# Mutating a nanobody against a DUF2511 protein

The target is a DUF2511 domain-containing protein from Pseudomonadota.

Target sequence: MSTKRFCISFLVCLLSACGAAGTEVSSDQFGKRWPFTVQKGIVDCKPPQSAIFITNGKSYQLNGSAMSAGYPPIDPIWRDNPEIPGTKISLGEMIRLAREHCRK

Starting nanobody, numbered sequentially: QVQLVETGGGLVQPGGSLRLSCTASGFTYDFNQLTWYRQAPGKQRELVAVILFSSGSTNYTDSVRGRFTISRDNTKNMVYLQMNSLKPEDTAVYYCNVNDPKSWGQGTQVTVSS

Backbone model:
């Protein structure tokens, strides 16, 4: 359905073509390495190096730059590591994927 | 890669105190937690304390709770383990780690002995 010259193409294709959003990620893709308690979201990077995770309309910090920029802590949705009680699942892979979006 | 350096170990009498430091050469801002582990002779490496950088939240293994305090100095990119009321069973090599099992430092020896 096309309502405007670029509207549908801009909204749908630009999620994939113009790259306004980061990379979509989900628990199915990552299995045990999935670090969040939610099932999916988007990793993205705000210049210069703020890695964030976007889910349910909220943007959470992934790294120290995002923390300094004032994004909320990831803690409420950060999954416990069942293999090392008291620790959390590594955010490293999500940060690396997010930071690709600041290399543009 | 991050290179971790533990310092501050030594010989101390029971009831004494030590402060361990964890520093990283090439410290990046791409990690969100730091954990202290210890390994006594003939034992498996065990978790001691964790700090989440995102919130400052901390947690401890039961045997050190109330005696040990993990903290971070954001201005110096350092993490500390303040160890009070030390006991002989605290004798171990202490390691810090950023949740990367391939990136262990040399550790720092803590010996609690009369």
């Amino acid at each position: 359905m096309s309502t405007k010259r670029f509207c549908i193409s801009f909204l749908v294709c630009l999620l994939s073509a113009c790259g306004a959003a980061g990379t979509e990620v989900s628990s199915d893709q990552f299995g045990k390495r999935w670090p969040f308690t939610v099932q999916k979201g988007i990793v993205d990077c705000k210049p210069p190096q703020s890695a964030i995770f976007i889910t349910n309309g909220k943007s959470y910090q992934l790294n120290g730059s995002a923390m300094s920029a004032g994004y909320p802590p990831i803690d409420p949705i950060w999954r416990d590591n069942p293999e090392i009680p008291g620790t959390k699942i590594s955010l490293g892979e999500m940060i690396r994927l997010a930071r690709e979006h600041c290399r543009k | 890669q991050v290179q971790l350096v533990e310092t501050g170990g030594g010989l101390v009498q029971p009831g004494g105190s030590l402060r361990l430091s964890c520093t990283a050469s090439g410290f990046t801002y791409d990690f969100n937690q730091l954990t202290w582990y210890r390994q006594a002779p003939g034992k498996q490496r065990e978790l001691v304390a964790v700090i989440l950088f995102s919130s400052g939240s901390t947690n401890y293994t039961d045997s050190v709770r109330g005696r040990f305090t993990i903290s971070r100095d954001n201005t110096k990119n350092m993490v500390y383990l303040q160890m009070n009321s030390l006991k002989p069973e605290d004798t171990a090599v202490y390691y810090c780690n950023v949740n990367d099992p391939k990136s262990w430092g040399q550790g720092t020896q803590v010996t609690v002995s009369s």

Every structure and binding outcome here came from computation, not experiment.

## Design 1

Introduced into the binder's CDR1, glutamine 33 to aspartate lowered the predicted affinity. Gln33 had packed against the target's Trp78 and Lys88 and hydrogen-bonded to the lysine's backbone. Aspartate kept only the Trp78 contact, and the binder shifted. Being shorter and unable to donate a hydrogen bond, it probably could not replace the amide. The starting nanobody remained the current lead.

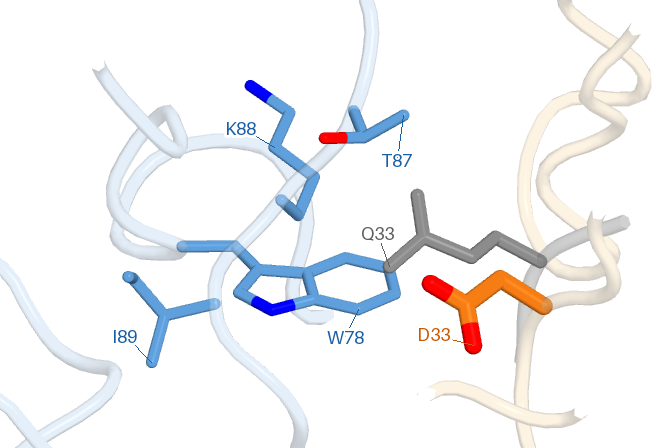
Glutamine 33 to aspartate near Trp78 and Lys88, with the old side chain gray, the new one orange and target residues blue. These views use one predicted model apiece and draw its polar contacts as dashes; the discussion ignores those that don't recur across predictions.

## Design 2

In the tyrosine 29 to glycine variant, the binder's predicted hold was about the same. This CDR1 position lost its backbone hydrogen bond to the target's Gly64 at little cost, suggesting that tyrosine had contributed little. The mutation was not kept.

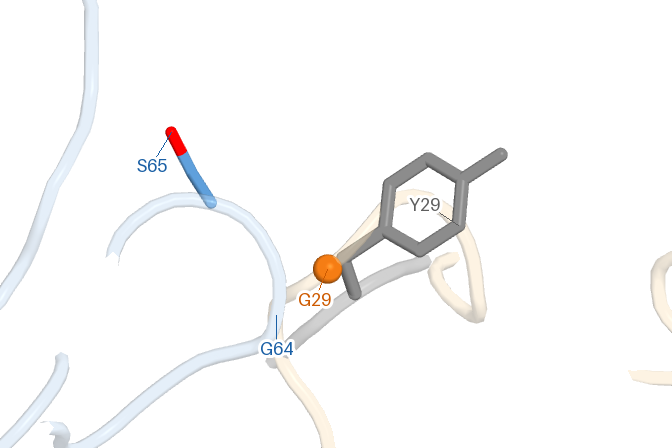
Tyrosine 29 to glycine beside the target's Gly64 and Ser65.

## Design 3

With aspartate 30 to lysine, asparagine 32 to alanine, leucine 52 to lysine and serine 54 to proline applied, predicted binding fell sharply. No reliable complex emerged. The lysines would bring positive charge toward the target's Arg99 and Lys88, and proline could not repeat serine's hydrogen bond to its Asp75. Any of these may have contributed.

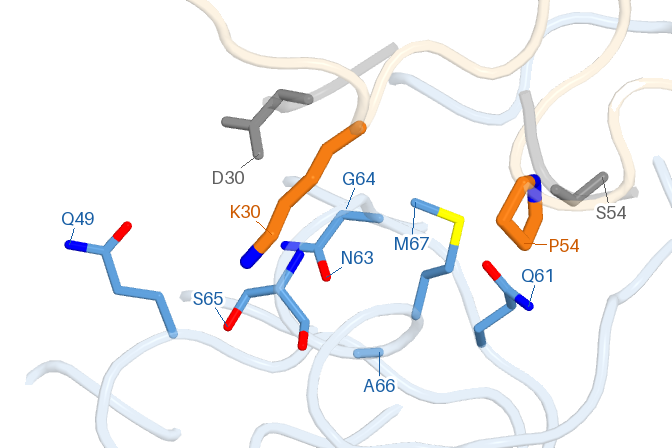
Aspartate 30 to lysine and serine 54 to proline, overlaid on the earlier pose near target Asn63, Gly64 and Met67.

## Design 4

When the binder underwent tyrosine 29 to aspartate, phenylalanine 53 to valine and serine 55 to threonine, its complex was predicted to form far more readily. Asp29 kept the backbone bond to the target's Gly64, adding hydrogen bonds to Asn63 and Ser65 and a salt bridge to Arg99. A small carboxylate suits such a cluster of donors and positive charge.

In CDR2, Thr55 retained the hydrogen bond to the target's Asp75 and added packing against it and Pro73. Val53, like phenylalanine, only grazed target Met67. Asp29 gained the most contacts, though its effect was not isolated. All three mutations entered the current lead.

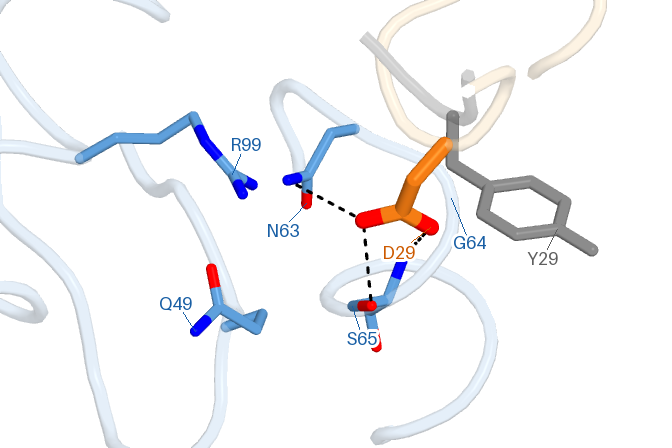
Tyrosine 29 to aspartate among the target's Asn63, Gly64, Ser65 and Arg99.

## Design 5

In the leucine 52 to isoleucine variant, the modelled interaction was weakened. This CDR2 leucine had packed against the target's Trp78 and Lys88, whereas isoleucine reached only Trp78. The two are similarly hydrophobic, so the position of the branch probably mattered. Leucine stayed.

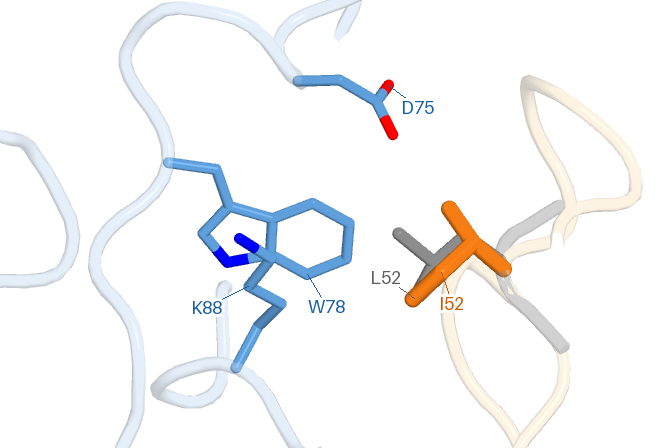
Leucine 52 to isoleucine near the target's Trp78 and Lys88.

## Design 6

The variant combining phenylalanine 27 to tryptophan, aspartate 29 to tyrosine, asparagine 32 to serine and leucine 52 to valine was judged strongly destabilizing for predicted binding. Trp27 lost phenylalanine's packing on the target's Arg99, and Tyr29 gave up aspartate's polar network. Ser32 only brushed target Trp78 and Leu91, while Val52 missed Lys88. The damage was probably shared.

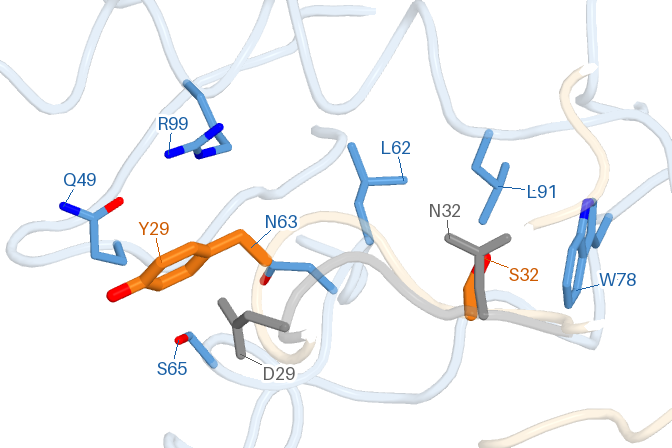
Aspartate 29 to tyrosine and asparagine 32 to serine near target Asn63, Trp78, Leu91 and Arg99.

## Design 7

Introduced together into CDR2, leucine 52 to asparagine, serine 54 to histidine and asparagine 59 to glutamate greatly compromised the predicted affinity. Polar Asn52 scarcely met the target's Trp78. His54 exchanged the hydrogen bond to target Asp75 for packing on Gly64 and Met67, while position 59 stayed peripheral. The binder's Asp29 also lost its salt bridge, suggesting that the disruption spread to CDR1.

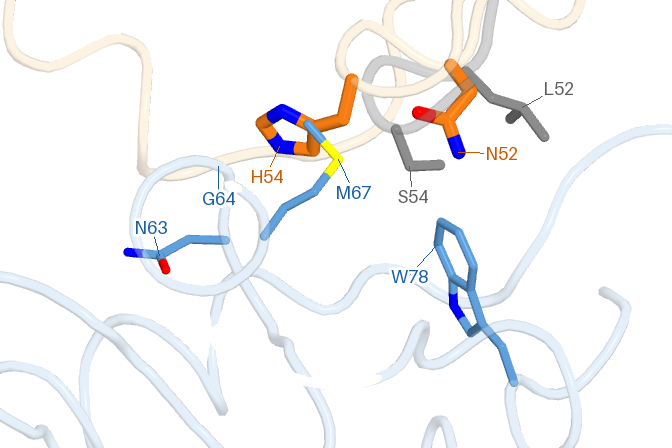
Serine 54 to histidine and leucine 52 to asparagine near target Gly64, Met67 and Trp78, with the old binder overlaid on the new pose.

## Design 8

With aspartate 29 to phenylalanine, phenylalanine 31 to isoleucine and aspartate 100 to asparagine, the binder's predicted hold was weaker. Phe29, lacking a polar side chain, kept only the backbone bond to the target's Gly64. Position 31 made no steady contact either way, and Asn100 in CDR3 lost the packing on target Ser90.

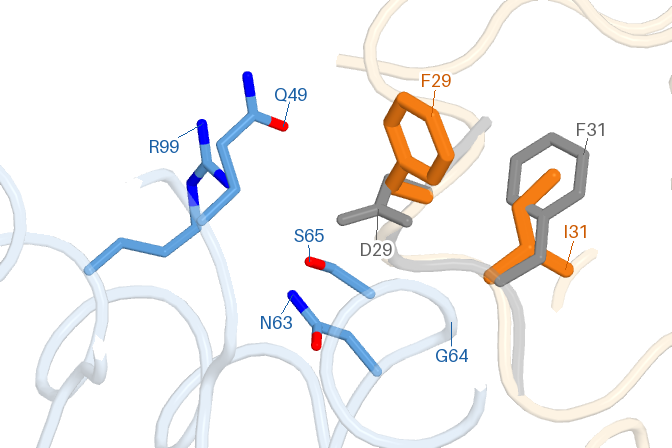
Aspartate 29 to phenylalanine and phenylalanine 31 to isoleucine near target Asn63, Ser65 and Arg99.

## Design 9

With phenylalanine 31 to isoleucine, asparagine 32 to serine, valine 53 to isoleucine and aspartate 100 to asparagine applied, predicted binding was roughly maintained. Ser32 still packed on the target's Trp78 and Leu91, Ile53 grazed Met67, and Asn100 touched Ser90. Ile31 and Asn100 were tolerated here, which pointed to Phe29 as the likely problem in design 8. The current lead was unchanged.

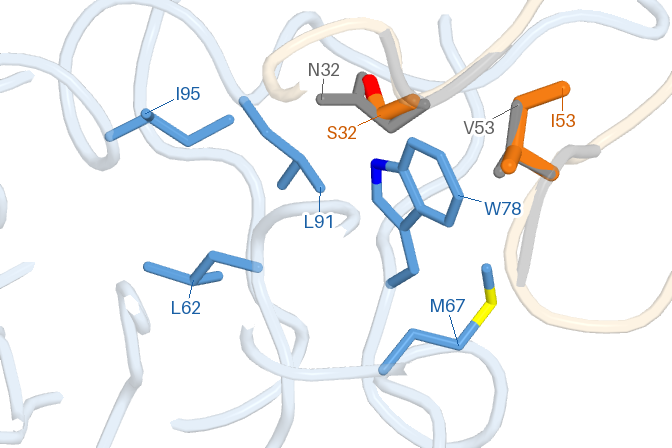
Asparagine 32 to serine and valine 53 to isoleucine near target Met67, Trp78 and Leu91.

## Design 10

After asparagine 32 to leucine, serine 54 to arginine and threonine 55 to aspartate, the complex was expected to form less readily. Arg54 made a salt bridge to the target's Asp75, but Asp55 replaced a hydrogen bond to that residue with a nearby like charge. Leu32 left target Leu91 for Leu62 and Asn63, and the binder's Asp29 lost its bonds to Ser65. These costs apparently outweighed the new bridge.

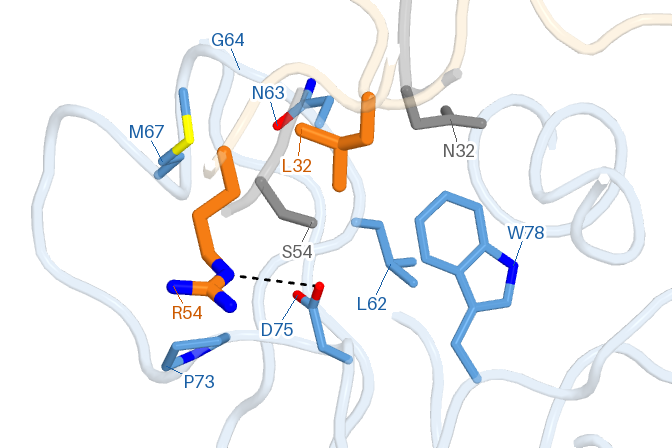
Asparagine 32 to leucine and serine 54 to arginine near target Leu62, Asp75 and Trp78.

## Design 11

In the aspartate 30 to proline variant, the modelled interaction was greatly weakened. In CDR1, Asp30 had hydrogen-bonded to the target's Asn63, packed on Ile95 and formed a salt bridge with Arg99. Proline lost all three. Its rigid ring may also have distorted the loop, since neighboring Asp29 lost its backbone bond to target Gly64.

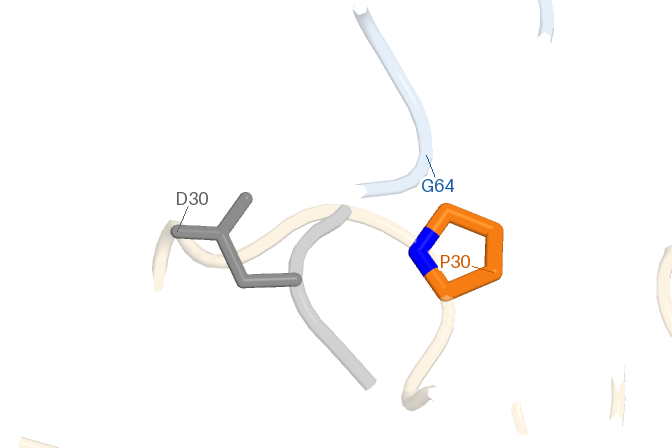
Aspartate 30 to proline near target Gly64, with the old binder overlaid on the new pose.

## Design 12

Combining aspartate 29 to leucine, aspartate 30 to tyrosine, asparagine 32 to serine and serine 54 to arginine was computed to be strongly destabilizing for binding. The binder had no dependable placement, so its new contacts were unknown. Removing both carboxylates that paired with the target's Arg99 was a plausible cause.

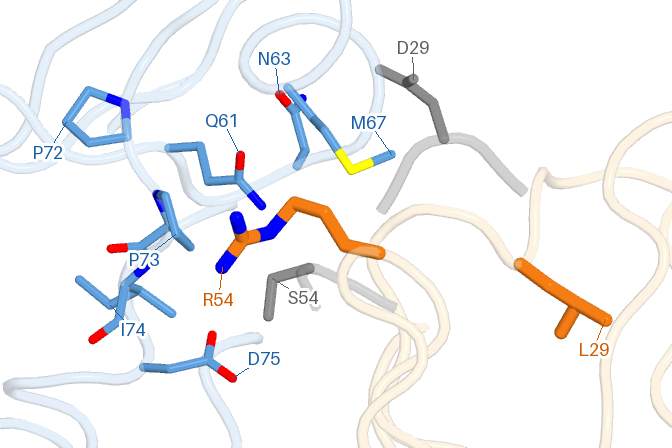
Aspartate 29 to leucine and serine 54 to arginine, overlaid on the earlier pose near target Asn63, Pro73 and Asp75.

## Design 13

Introduced into the binder, phenylalanine 31 to isoleucine, asparagine 32 to threonine, serine 57 to alanine and aspartate 100 to leucine improved the predicted affinity. Thr32 kept the packing on the target's Trp78 and Leu91, a hydrophobic surface that may suit its methyl group. The other three made no steady contact, with position 100 leaving target Ser90.

Elsewhere, the binder's Asp30 gained packing on Arg99, its Gln33 reached Thr87, and its Asn99 formed a backbone hydrogen bond to Ser90. No single mutation could be credited, and all four joined the current lead.

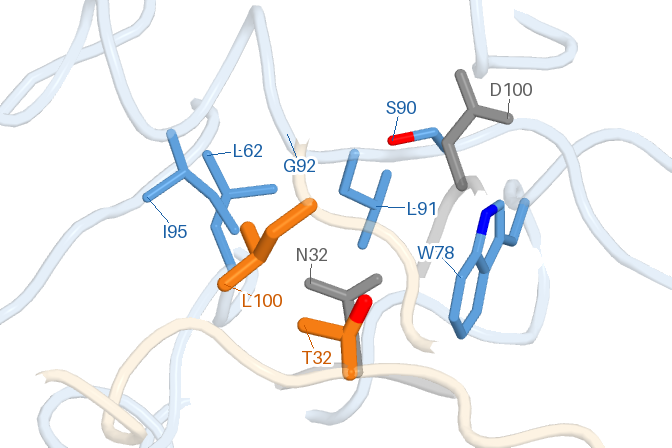
Asparagine 32 to threonine and aspartate 100 to leucine near target Trp78, Ser90 and Leu91.

## Design 14

With phenylalanine 27 to valine, aspartate 30 to glutamate, threonine 32 to tryptophan and threonine 55 to lysine, the binder's predicted hold was far weaker. Val27 lost contact with the target's Arg99. Glu30 kept the salt bridge but not the bond to Asn63, and Lys55 made neither a hydrogen bond nor a salt bridge to Asp75. Trp32 spread across much more target surface, which may have meant crowding rather than a better fit.

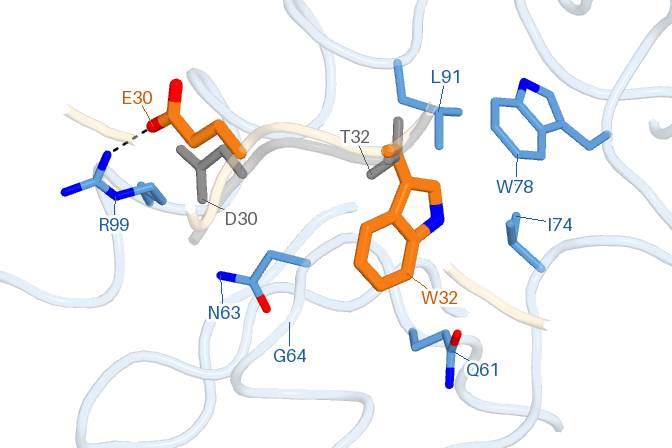
Threonine 32 to tryptophan and aspartate 30 to glutamate near target Asn63, Trp78, Leu91 and Arg99.

## Design 15

With aspartate 29 to tyrosine, valine 50 to leucine and serine 54 to isoleucine applied, predicted binding was greatly reduced. The complex could not be placed with confidence. Val50 had been marginal, but the other mutations removed polar partners of the target's Arg99 and Asp75, perhaps loosening CDR1 and CDR2 at once.

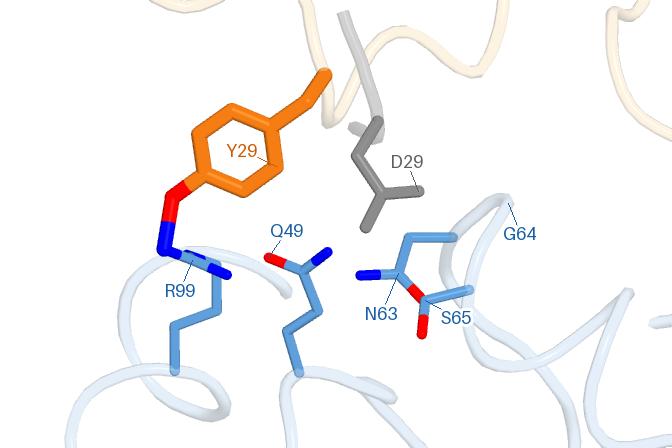
Aspartate 29 to tyrosine near the target's Asn63, Ser65 and Arg99.

## Design 16

When the binder underwent proline 101 to serine, its complex was predicted to form more readily. Neither residue made steady contact from this CDR3 position. The binder's Leu100 gained packing on the target's Thr87, while Gln33 lost it and the backbone bond to Ser90 disappeared. A more flexible loop may have helped, but the contacts did not clearly explain the gain. The mutation was kept.

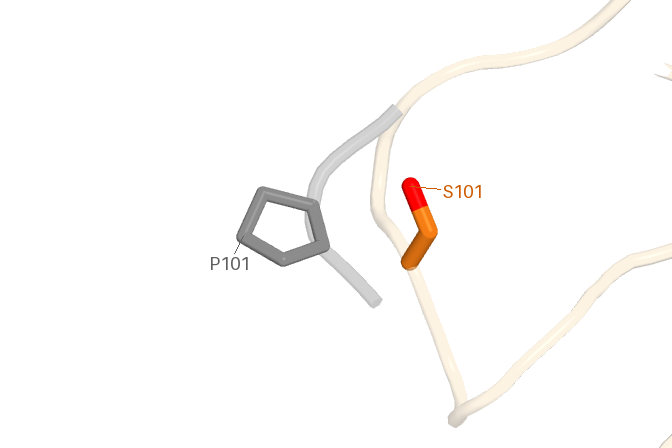
Proline 101 to serine, with the old binder overlaid on the new pose and no target residue near enough to draw.

## What the predictions favor

Design 16 was the best overall, with a confidently modelled interface and far better predicted binding than the starting nanobody.

Final sequence: QVQLVETGGGLVQPGGSLRLSCTASGFTDDITQLTWYRQAPGKQRELVAVILVSTGATNYTDSVRGRFTISRDNTKNMVYLQMNSLKPEDTAVYYCNVNLSKSWGQGTQVTVSS

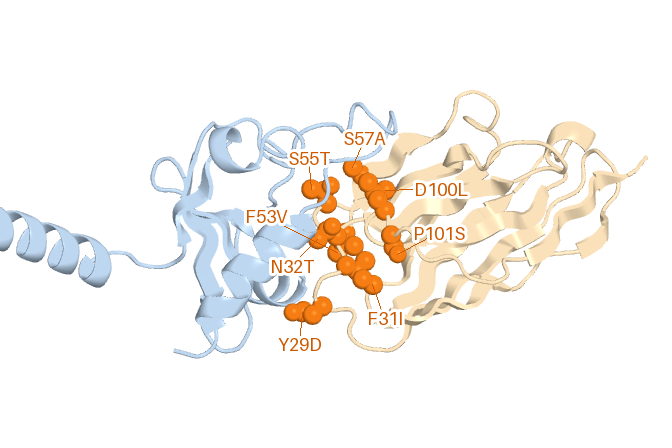
The final complex, with the target pale blue, the binder pale orange and the mutated side chains as orange spheres.

The predictions favor aspartates at binder positions 29 and 30, facing the target's Asn63 to Ser65 stretch and Arg99, with Phe27 packed on that arginine. Around the target's Trp78, they favor a compact residue such as threonine at 32, glutamine at 33 to bond with the Lys88 backbone, and leucine at 52. Near its Asp75, they favor small hydroxyl side chains, Ser54 and Thr55. Away from these anchors, serine is preferred to proline at 101.

The clearest things to avoid, each tested alone, are proline at 30, aspartate at 33 and isoleucine at 52. Combined mutations also argue, less directly, against replacing Asp29 with a hydrophobic residue, adding bulk at 32 or 54, and placing an acid beside the target's Asp75.